Replacements in a nanobody directed at a Devosia DUF1737 domain-containing protein

The target is a DUF1737 domain-containing protein from Devosia, possibly one domain of it: MLIYRFLTGEDDVSFCHKVTKALSEGWALHGSPSYAFDAATQKMKCGQAVTRMAKDQPYDPDKKLVDF

The starting nanobody (VHH), numbered sequentially like the target: EVQLQASGGGLVQAGGSLRLSCAASGRTSDLLYMAWFRQAPGKEREFVTAINGYTDSTSYTDSVKGRFTISRDNAKNTVYLEMNSLKPEDTAVYYCATVTLDGPDNPYPPGNFEYWGQGTQVTVSS

Predicted starting complex, target first:
Amino acid sequence: MLIYRFLTGEDDVSFCHKVTKALSEGWALHGSPSYAFDAATQKMKCGQAVTRMAKDQPYDPDKKLVDF
Amino acid sequence: EVQLQASGGGLVQAGGSLRLSCAASGRTSDLLYMAWFRQAPGKEREFVTAINGYTDSTSYTDSVKGRFTISRDNAKNTVYLEMNSLKPEDTAVYYCATVTLDGPDNPYPPGNFEYWGQGTQVTVSS
């Protein structure tokens, strides 16, 4: 089964670490990154969709997506 | 798994100071935010402060700015909360919490934090 995550973070190196860790664990980039101004915080926010193939199993909404 | 141990609470007079500690153990190589929350009797748990483990950037709720300081010791995976000019309104159970690179990075809602310590009581008498 295909598992989806939308990784988000601030425009700093910690977002790069978040994405790189996911890639190192078998997640693949899906589509272009997102970059948007958050007026409430006055900061730029980053997003990146990633996907990973997991073994077929029942969908469990209480299970962390990294643990599928 | 990450385990968090909060300590350093106690009873102090108004205007006094305390230092809280939160030690992290277990899988600690990818902690993104470490944060302090507090819960006063009859109130919801609220955000106090957080530190970004990659940039050392800090954020504070308005009511503690200038009085509280968050810091950390990388070598021990420990964060501290220096609390100065304490007020009776600061009376609460203080909780430390963390989120990893696998989790959400918004530090404000408690639901975005993956691991929580047990609380430590801070009581400020007038």

Every structure and binding effect described here is a computed prediction, not a measurement.

Mutant 1. The binder changes from D to N at position 30 (CDR1) and Y to W at position 54 (CDR2). The pair is predicted to be neutral relative to the starting design, which remains the reference for comparison. N30 still rests against target K21 but gives up the salt bridge, while W54 covers target S14 and H17 as tyrosine does. The salt bridge may be dispensable, or the larger ring may offset its loss.

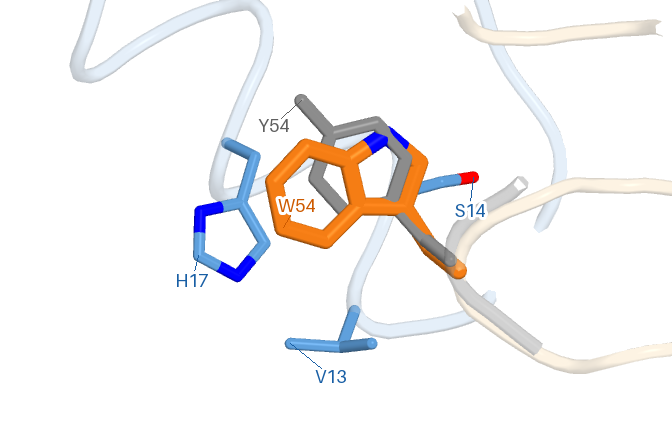
Y to W at position 54 beside target V13, S14 and H17, with the old side chain gray, the new one orange and target residues blue. The close-ups each come from a single predicted structure, whose polar contacts are dashed; a bond that most other predictions lack is treated as absent in the text.

Mutant 2. With T to H at position 55 and D to L at position 105 (CDR3), the modelled interface deteriorates. In the reference, T55 lies against target D12, and D105 grazes target T8, G9 and K18. The mutant cannot be placed reliably, so it is unclear whether the bulkier histidine or the lost charge matters more.

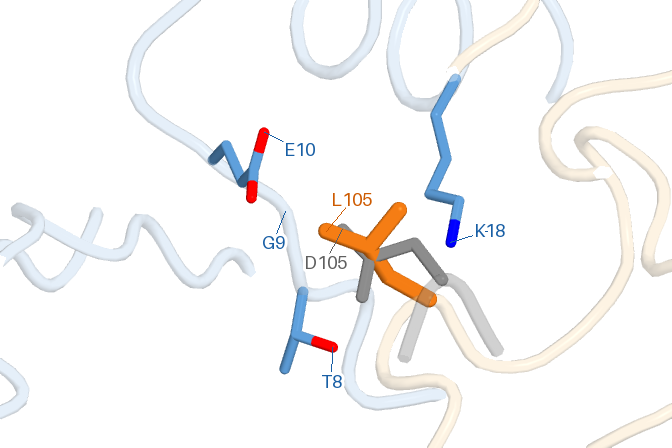
D to L at position 105, with target T8, G9, E10 and K18.

Mutant 3. L to Y at position 32 and D to E at position 105 give a predicted gain, and the mutant becomes the reference. Y32 settles against target S14 and K18, which leucine only brushes. The longer E105 lies along target T8 and G9 and forms a salt bridge with K45, despite approaching the target's acidic E10. Binder D102 also gains a salt bridge to target R5. Both replacements turn marginal contacts into fuller ones, and either could contribute.

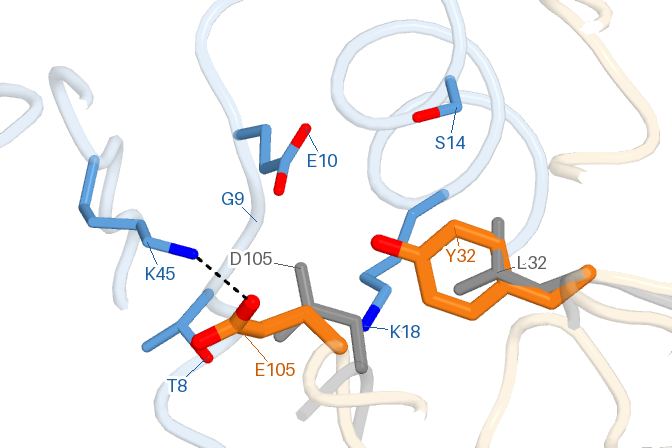
D to E at position 105 and L to Y at position 32, with target T8, G9, E10, S14, K18 and K45.

Mutant 4. Y to R at position 32, together with Y to L at position 54, is predicted to be strongly deleterious. No dependable complex emerges. Both tyrosines lie against the target helix bearing S14, H17 and K18, so their rings may be missed, and arginine would also bring positive charge near that lysine.

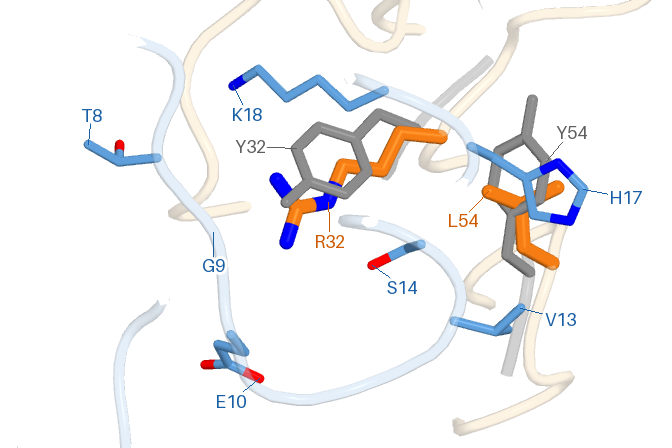
Y to R at position 32 and Y to L at position 54, with target T8, G9, E10, V13, S14, H17 and K18.

Mutant 5. The only replacement is Y to K at position 54, and predicted affinity is much lower. The binder's placement becomes uncertain. A flexible, charged chain is probably a poor substitute for the broad ring that covers target S14 and H17.

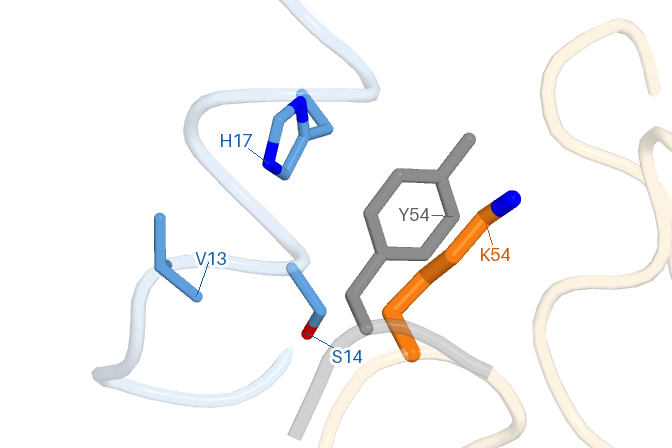
Y to K at position 54, with target V13, S14 and H17.

Mutant 6. CDR3 receives T to D at position 100, P to D at position 104 and E to D at position 105, for a predicted loss. D100 now skims target K64. D104, replacing a proline that grazes target K18, pairs with R5, contacts L65 and hydrogen-bonds to its backbone. Binder Y33, Y108 and E114 gain contacts with target E10, K45 and K64, respectively. However, D105 withdraws from target G9 and K45, and binder D102 loses its bridge to R5. The new contacts apparently fail to compensate for those displaced.

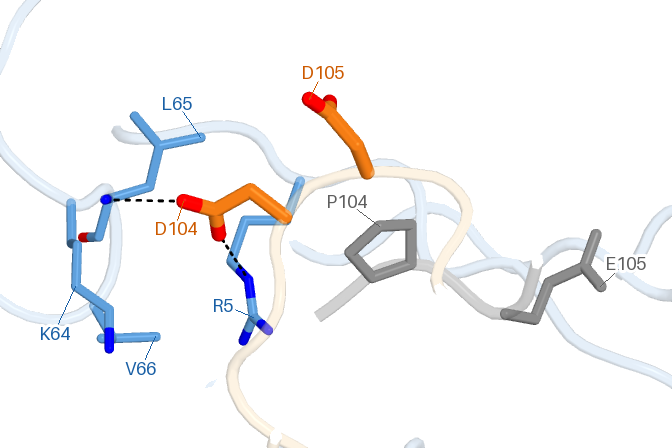
E to D at position 105 and P to D at position 104, with the old binder superposed on the new pose and target R5, K64, L65 and V66.

Mutant 7. The replacements are T to M at position 55, D to E at position 102 and E to L at position 114. The modelled interface deteriorates sharply, leaving no trustworthy pose. In the reference, T55 meets target D12, D102 bridges target R5 and K21, and E114 pairs with target K64. Leucine cannot form that last bridge and glutamate may be too long at 102, but the effects cannot be separated.

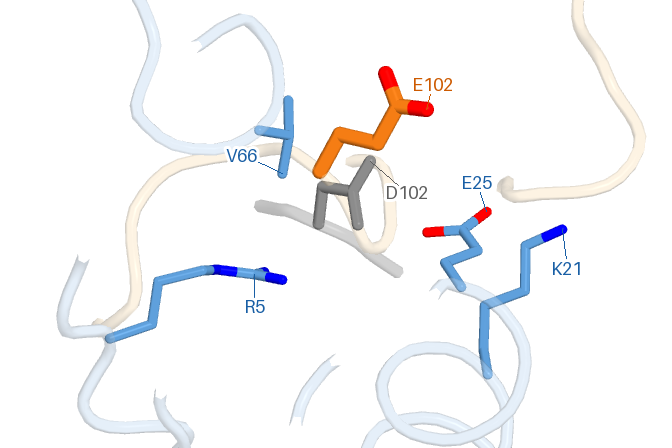
D to E at position 102, with target R5, K21, E25 and V66.

Mutant 8. G to L at position 53 is predicted to be beneficial and is carried into a new reference. Neither residue makes lasting contact with the target, so contacts do not explain the gain. Replacing a flexible glycine might steady CDR2 between binder N52 and Y54, which both reach target S14.

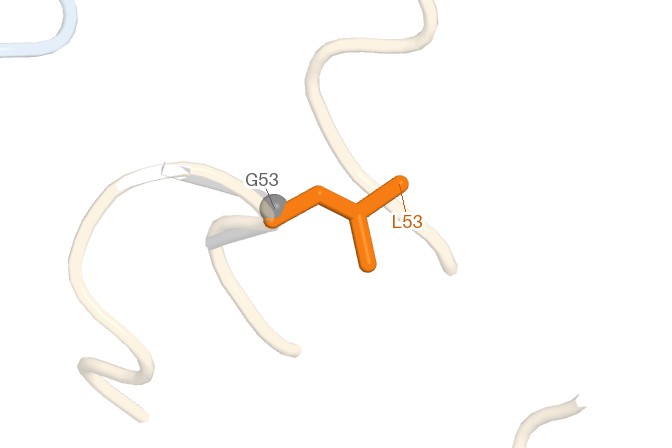
G to L at position 53, with no target residue near enough to be drawn.

Mutant 9. Under P to D at position 104 and E to D at position 105, predicted affinity is lower. D104 stays clear of the target. Whereas E105 in the current reference hydrogen-bonds to target T8 and lies along T8 and G9, D105 only brushes T8 and K18. As in mutant 6, binder Y33 gains a hydrogen bond to target E10 while D102 loses its bridge to R5, suggesting that this pair of replacements disturbs CDR3.

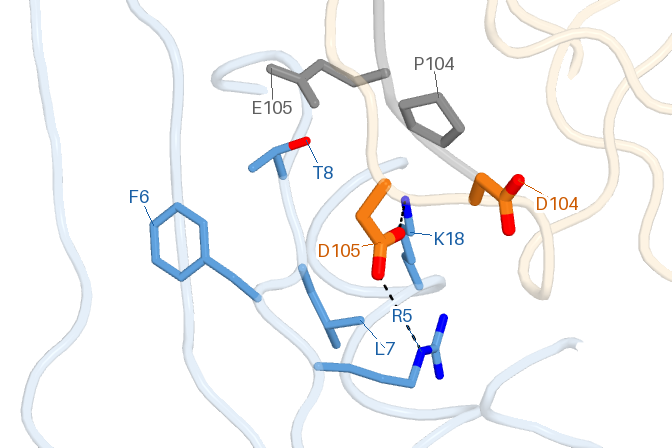
E to D at position 105 and P to D at position 104, with the old binder superposed on the new pose and target R5, F6, L7, T8 and K18.

Mutant 10. Y to F at position 33, E to D at position 105 and F to Y at position 113 are combined. The modelled interface improves, and this becomes the reference. Positions 33 and 113 have no persistent target contact before or after. D105 keeps the glutamate's interactions with target T8 and G9, adding a hydrogen bond to the G9 backbone and a salt bridge to K45. Aspartate thus fits well here, unlike in mutants 6 and 9, perhaps because binder P104 is retained or the aromatic replacements help indirectly.

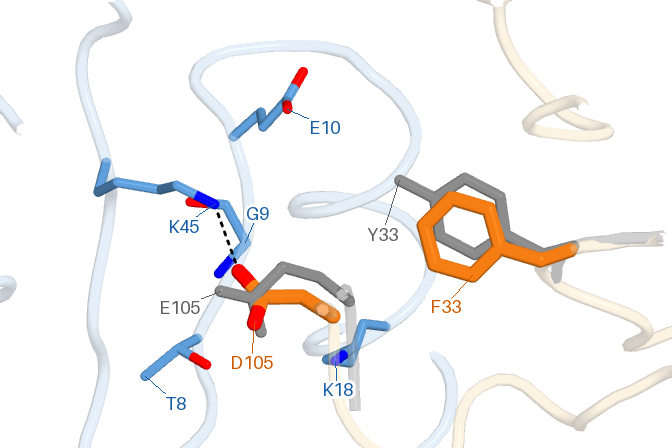
E to D at position 105 and Y to F at position 33, with target T8, G9, E10, K18 and K45.

Mutant 11. N to D at position 52 and G to V at position 103 bring a large predicted loss. The model finds no convincing arrangement. In the reference, N52 hydrogen-bonds to target S14 and the G103 backbone to target K18. Aspartate might be repelled by target D12, and branched valine might distort the loop.

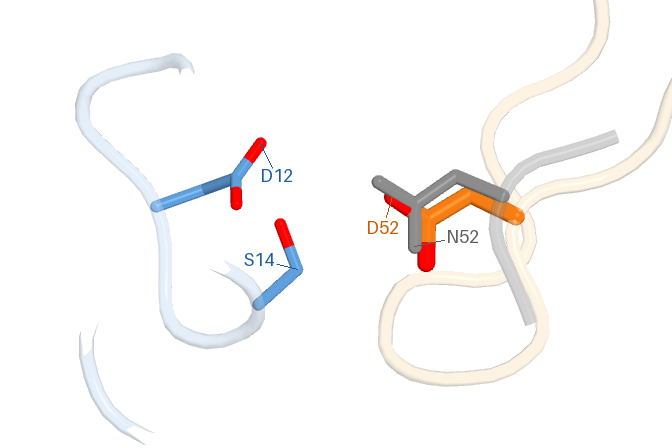
N to D at position 52, with target D12 and S14.

Mutant 12. With D to G at position 30 and Y to D at position 54, predicted affinity is far lower. The pose is unresolved. Glycine removes the side chain that pairs with target K21, and aspartate offers little surface to target S14 and H17. Mutant 5 suggests that losing the ring could suffice.

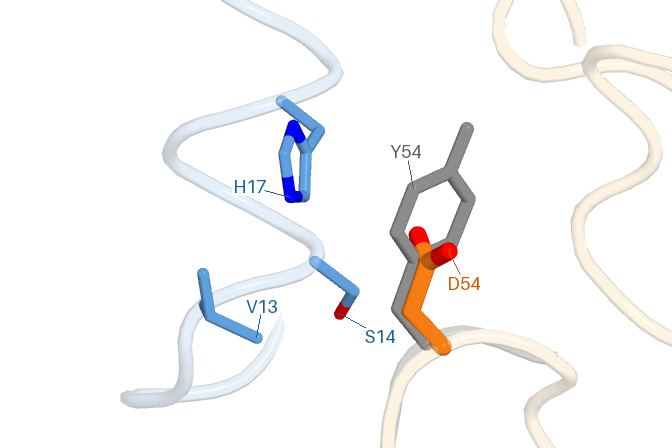
Y to D at position 54, with target V13, S14 and H17.

Mutant 13. D to S at position 30, Y to F at position 54 and L to A at position 101 are predicted to be highly deleterious. No reliable placement results. Serine forfeits the bridge to target K21, phenylalanine keeps the ring without its hydroxyl, and alanine removes most of a side chain lying across target H17, K18 and K21. That lost packing is a plausible cause, though it is not isolated.

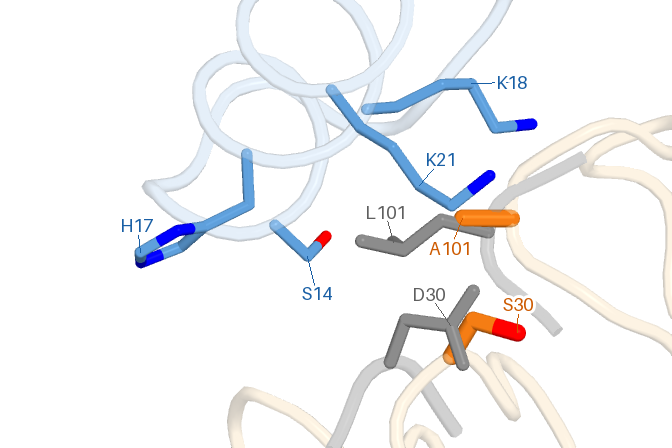
L to A at position 101 and D to S at position 30, with target S14, H17, K18 and K21.

Mutant 14. The binder takes Y to L at position 32, T to D at position 100 and G to A at position 111, and the modelled interface deteriorates. Positions 100 and 111 remain away from the target. L32 again only grazes target S14 and K18, consistent with the tyrosine contributing in mutant 3, although indirect effects of the other replacements are possible.

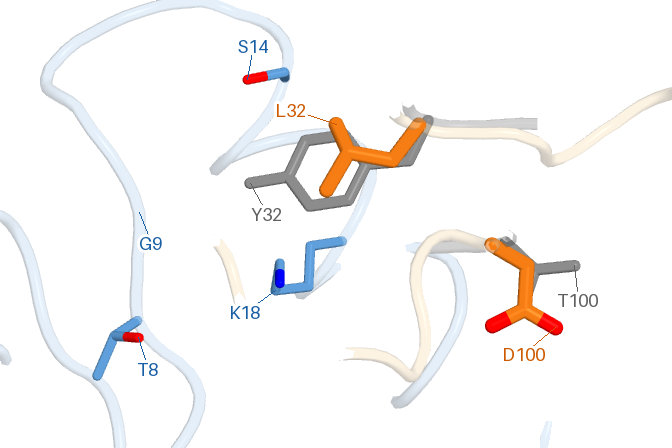
Y to L at position 32 and T to D at position 100, with target T8, G9, S14 and K18.

Mutant 15. For Y to F at position 32 with Y to S at position 54, the predicted loss is large. F32 preserves the contacts with target S14 and K18, whereas S54 reaches S14 but no longer H17. A new hydrogen bond from the binder's L101 backbone to target K18 appears insufficient to compensate. The contacts point to position 54, without excluding a role for the Y32 hydroxyl.

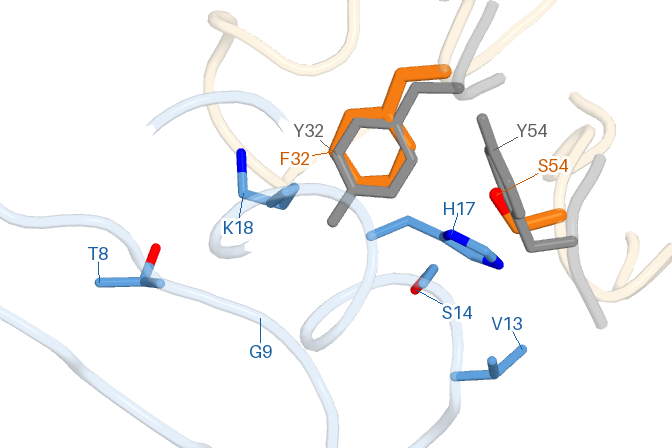
Y to F at position 32 and Y to S at position 54, with target T8, G9, V13, S14, H17 and K18.

Mutant 16. This mutant carries Y to R at position 32, S to N at position 57 and D to L at position 105. Predicted affinity is much lower, and the docking is uncertain. S57 has no regular target contact to lose. Arginine, however, replaces the ring beside target K18, and leucine cannot reproduce the polar bonds of D105 to target T8, G9 and K45.

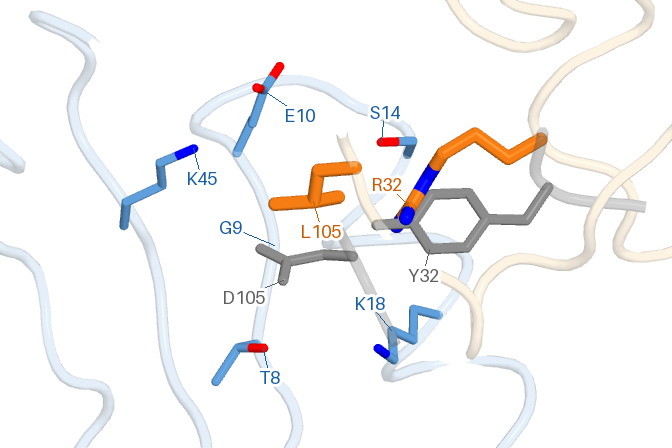
D to L at position 105 and Y to R at position 32, with target T8, G9, E10, S14, K18 and K45.

Mutant 17. D to V at position 30 and S to R at position 57 leave predicted affinity essentially unchanged, and the reference stands. V30 touches target K21 without a salt bridge. R57 newly pairs with target E10 and D12 but approaches the positively charged K43. These effects may cancel, or each may be small.

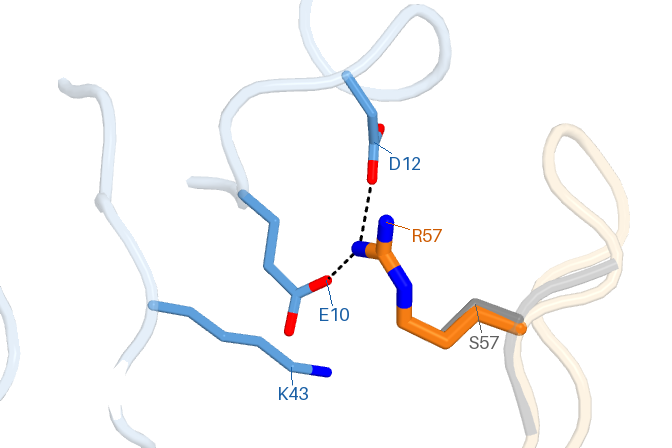
S to R at position 57, with target E10, D12 and K43.

Mutant 18. D to M at position 102, alone, is predicted to be deleterious. Methionine lies against target R5, L7, K21 and A22, hydrogen-bonds to R5 through its backbone and avoids the charge conflict with E25. Yet the salt bridges to R5 and K21 disappear, as do the V66 contact and binder Y32's contact with target S14. Charge pairing seems more valuable here than added nonpolar surface.

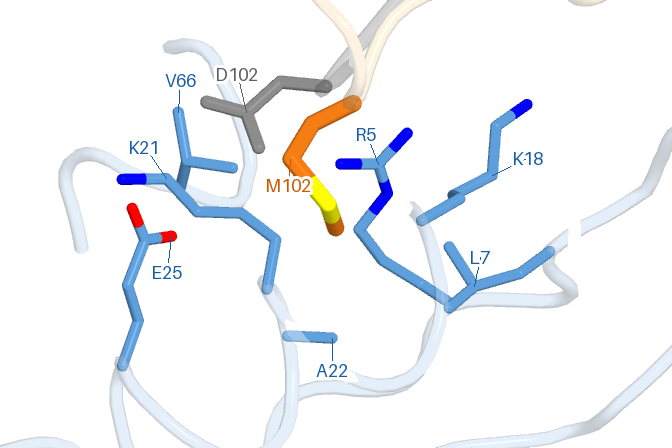
D to M at position 102, with target R5, L7, K18, K21, A22, E25 and V66.

Mutant 19. Upon L to R at position 101, the modelled interface deteriorates severely. No credible pose remains. Leucine lies among target H17, K18 and K21, probably using the lysines' nonpolar stems, whereas arginine would place a positive charge near their charged tips.

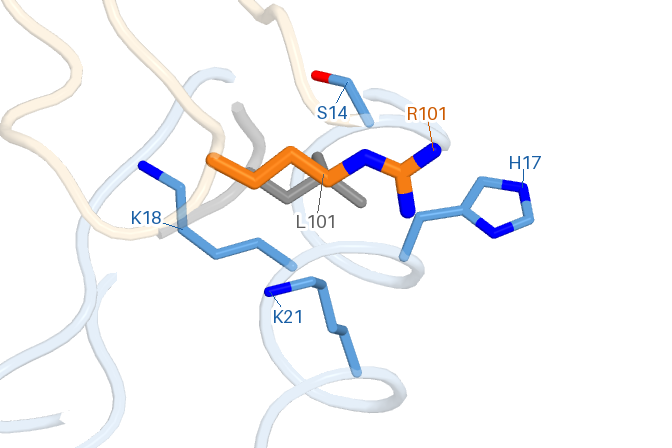
L to R at position 101, with target S14, H17, K18 and K21.

The best design overall is mutant 10: EVQLQASGGGLVQAGGSLRLSCAASGRTSDLYFMAWFRQAPGKEREFVTAINLYTDSTSYTDSVKGRFTISRDNAKNTVYLEMNSLKPEDTAVYYCATVTLDGPDNPYPPGNYEYWGQGTQVTVSS

Its predicted affinity is much higher than the starting design's, with moderate confidence in the interface. It carries L to Y at position 32, Y to F at position 33, G to L at position 53 and F to Y at position 113, while position 105 has returned to aspartate.

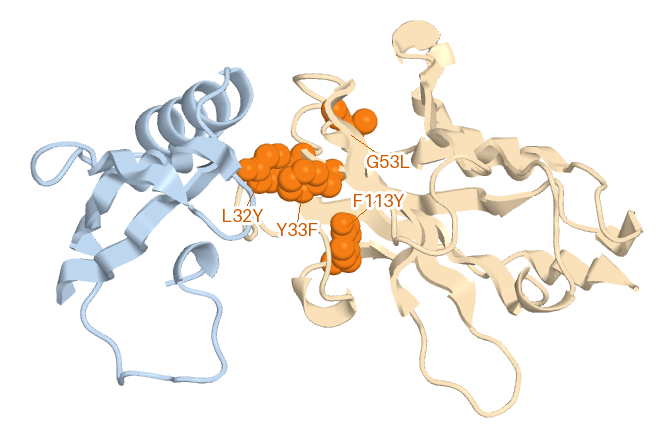
The whole final complex, with the target pale blue, the binder pale orange and side chains that differ from the start as orange spheres.

Against the target helix bearing S14, H17, K18 and K21, the predictions favor substantial uncharged side chains: tyrosine at binder position 32, tyrosine or possibly tryptophan at 54, and leucine at 101. They favor acids nearby, with D102 between target R5 and K21, and aspartate or glutamate at 105 beside target T8, G9 and K45. Binder N52, T55, G103, P104 and E114 appear worth keeping, although they are changed only in combinations. Leucine at 53 is favored without direct contact, and position 30 appears more permissive.

The predictions disfavor positive charge at 54 and 101, and probably at 32. They also argue against a small side chain at 54, nonpolar replacements for the acids at 102 and probably 105, and new salt bridges that displace the existing CDR3 contacts.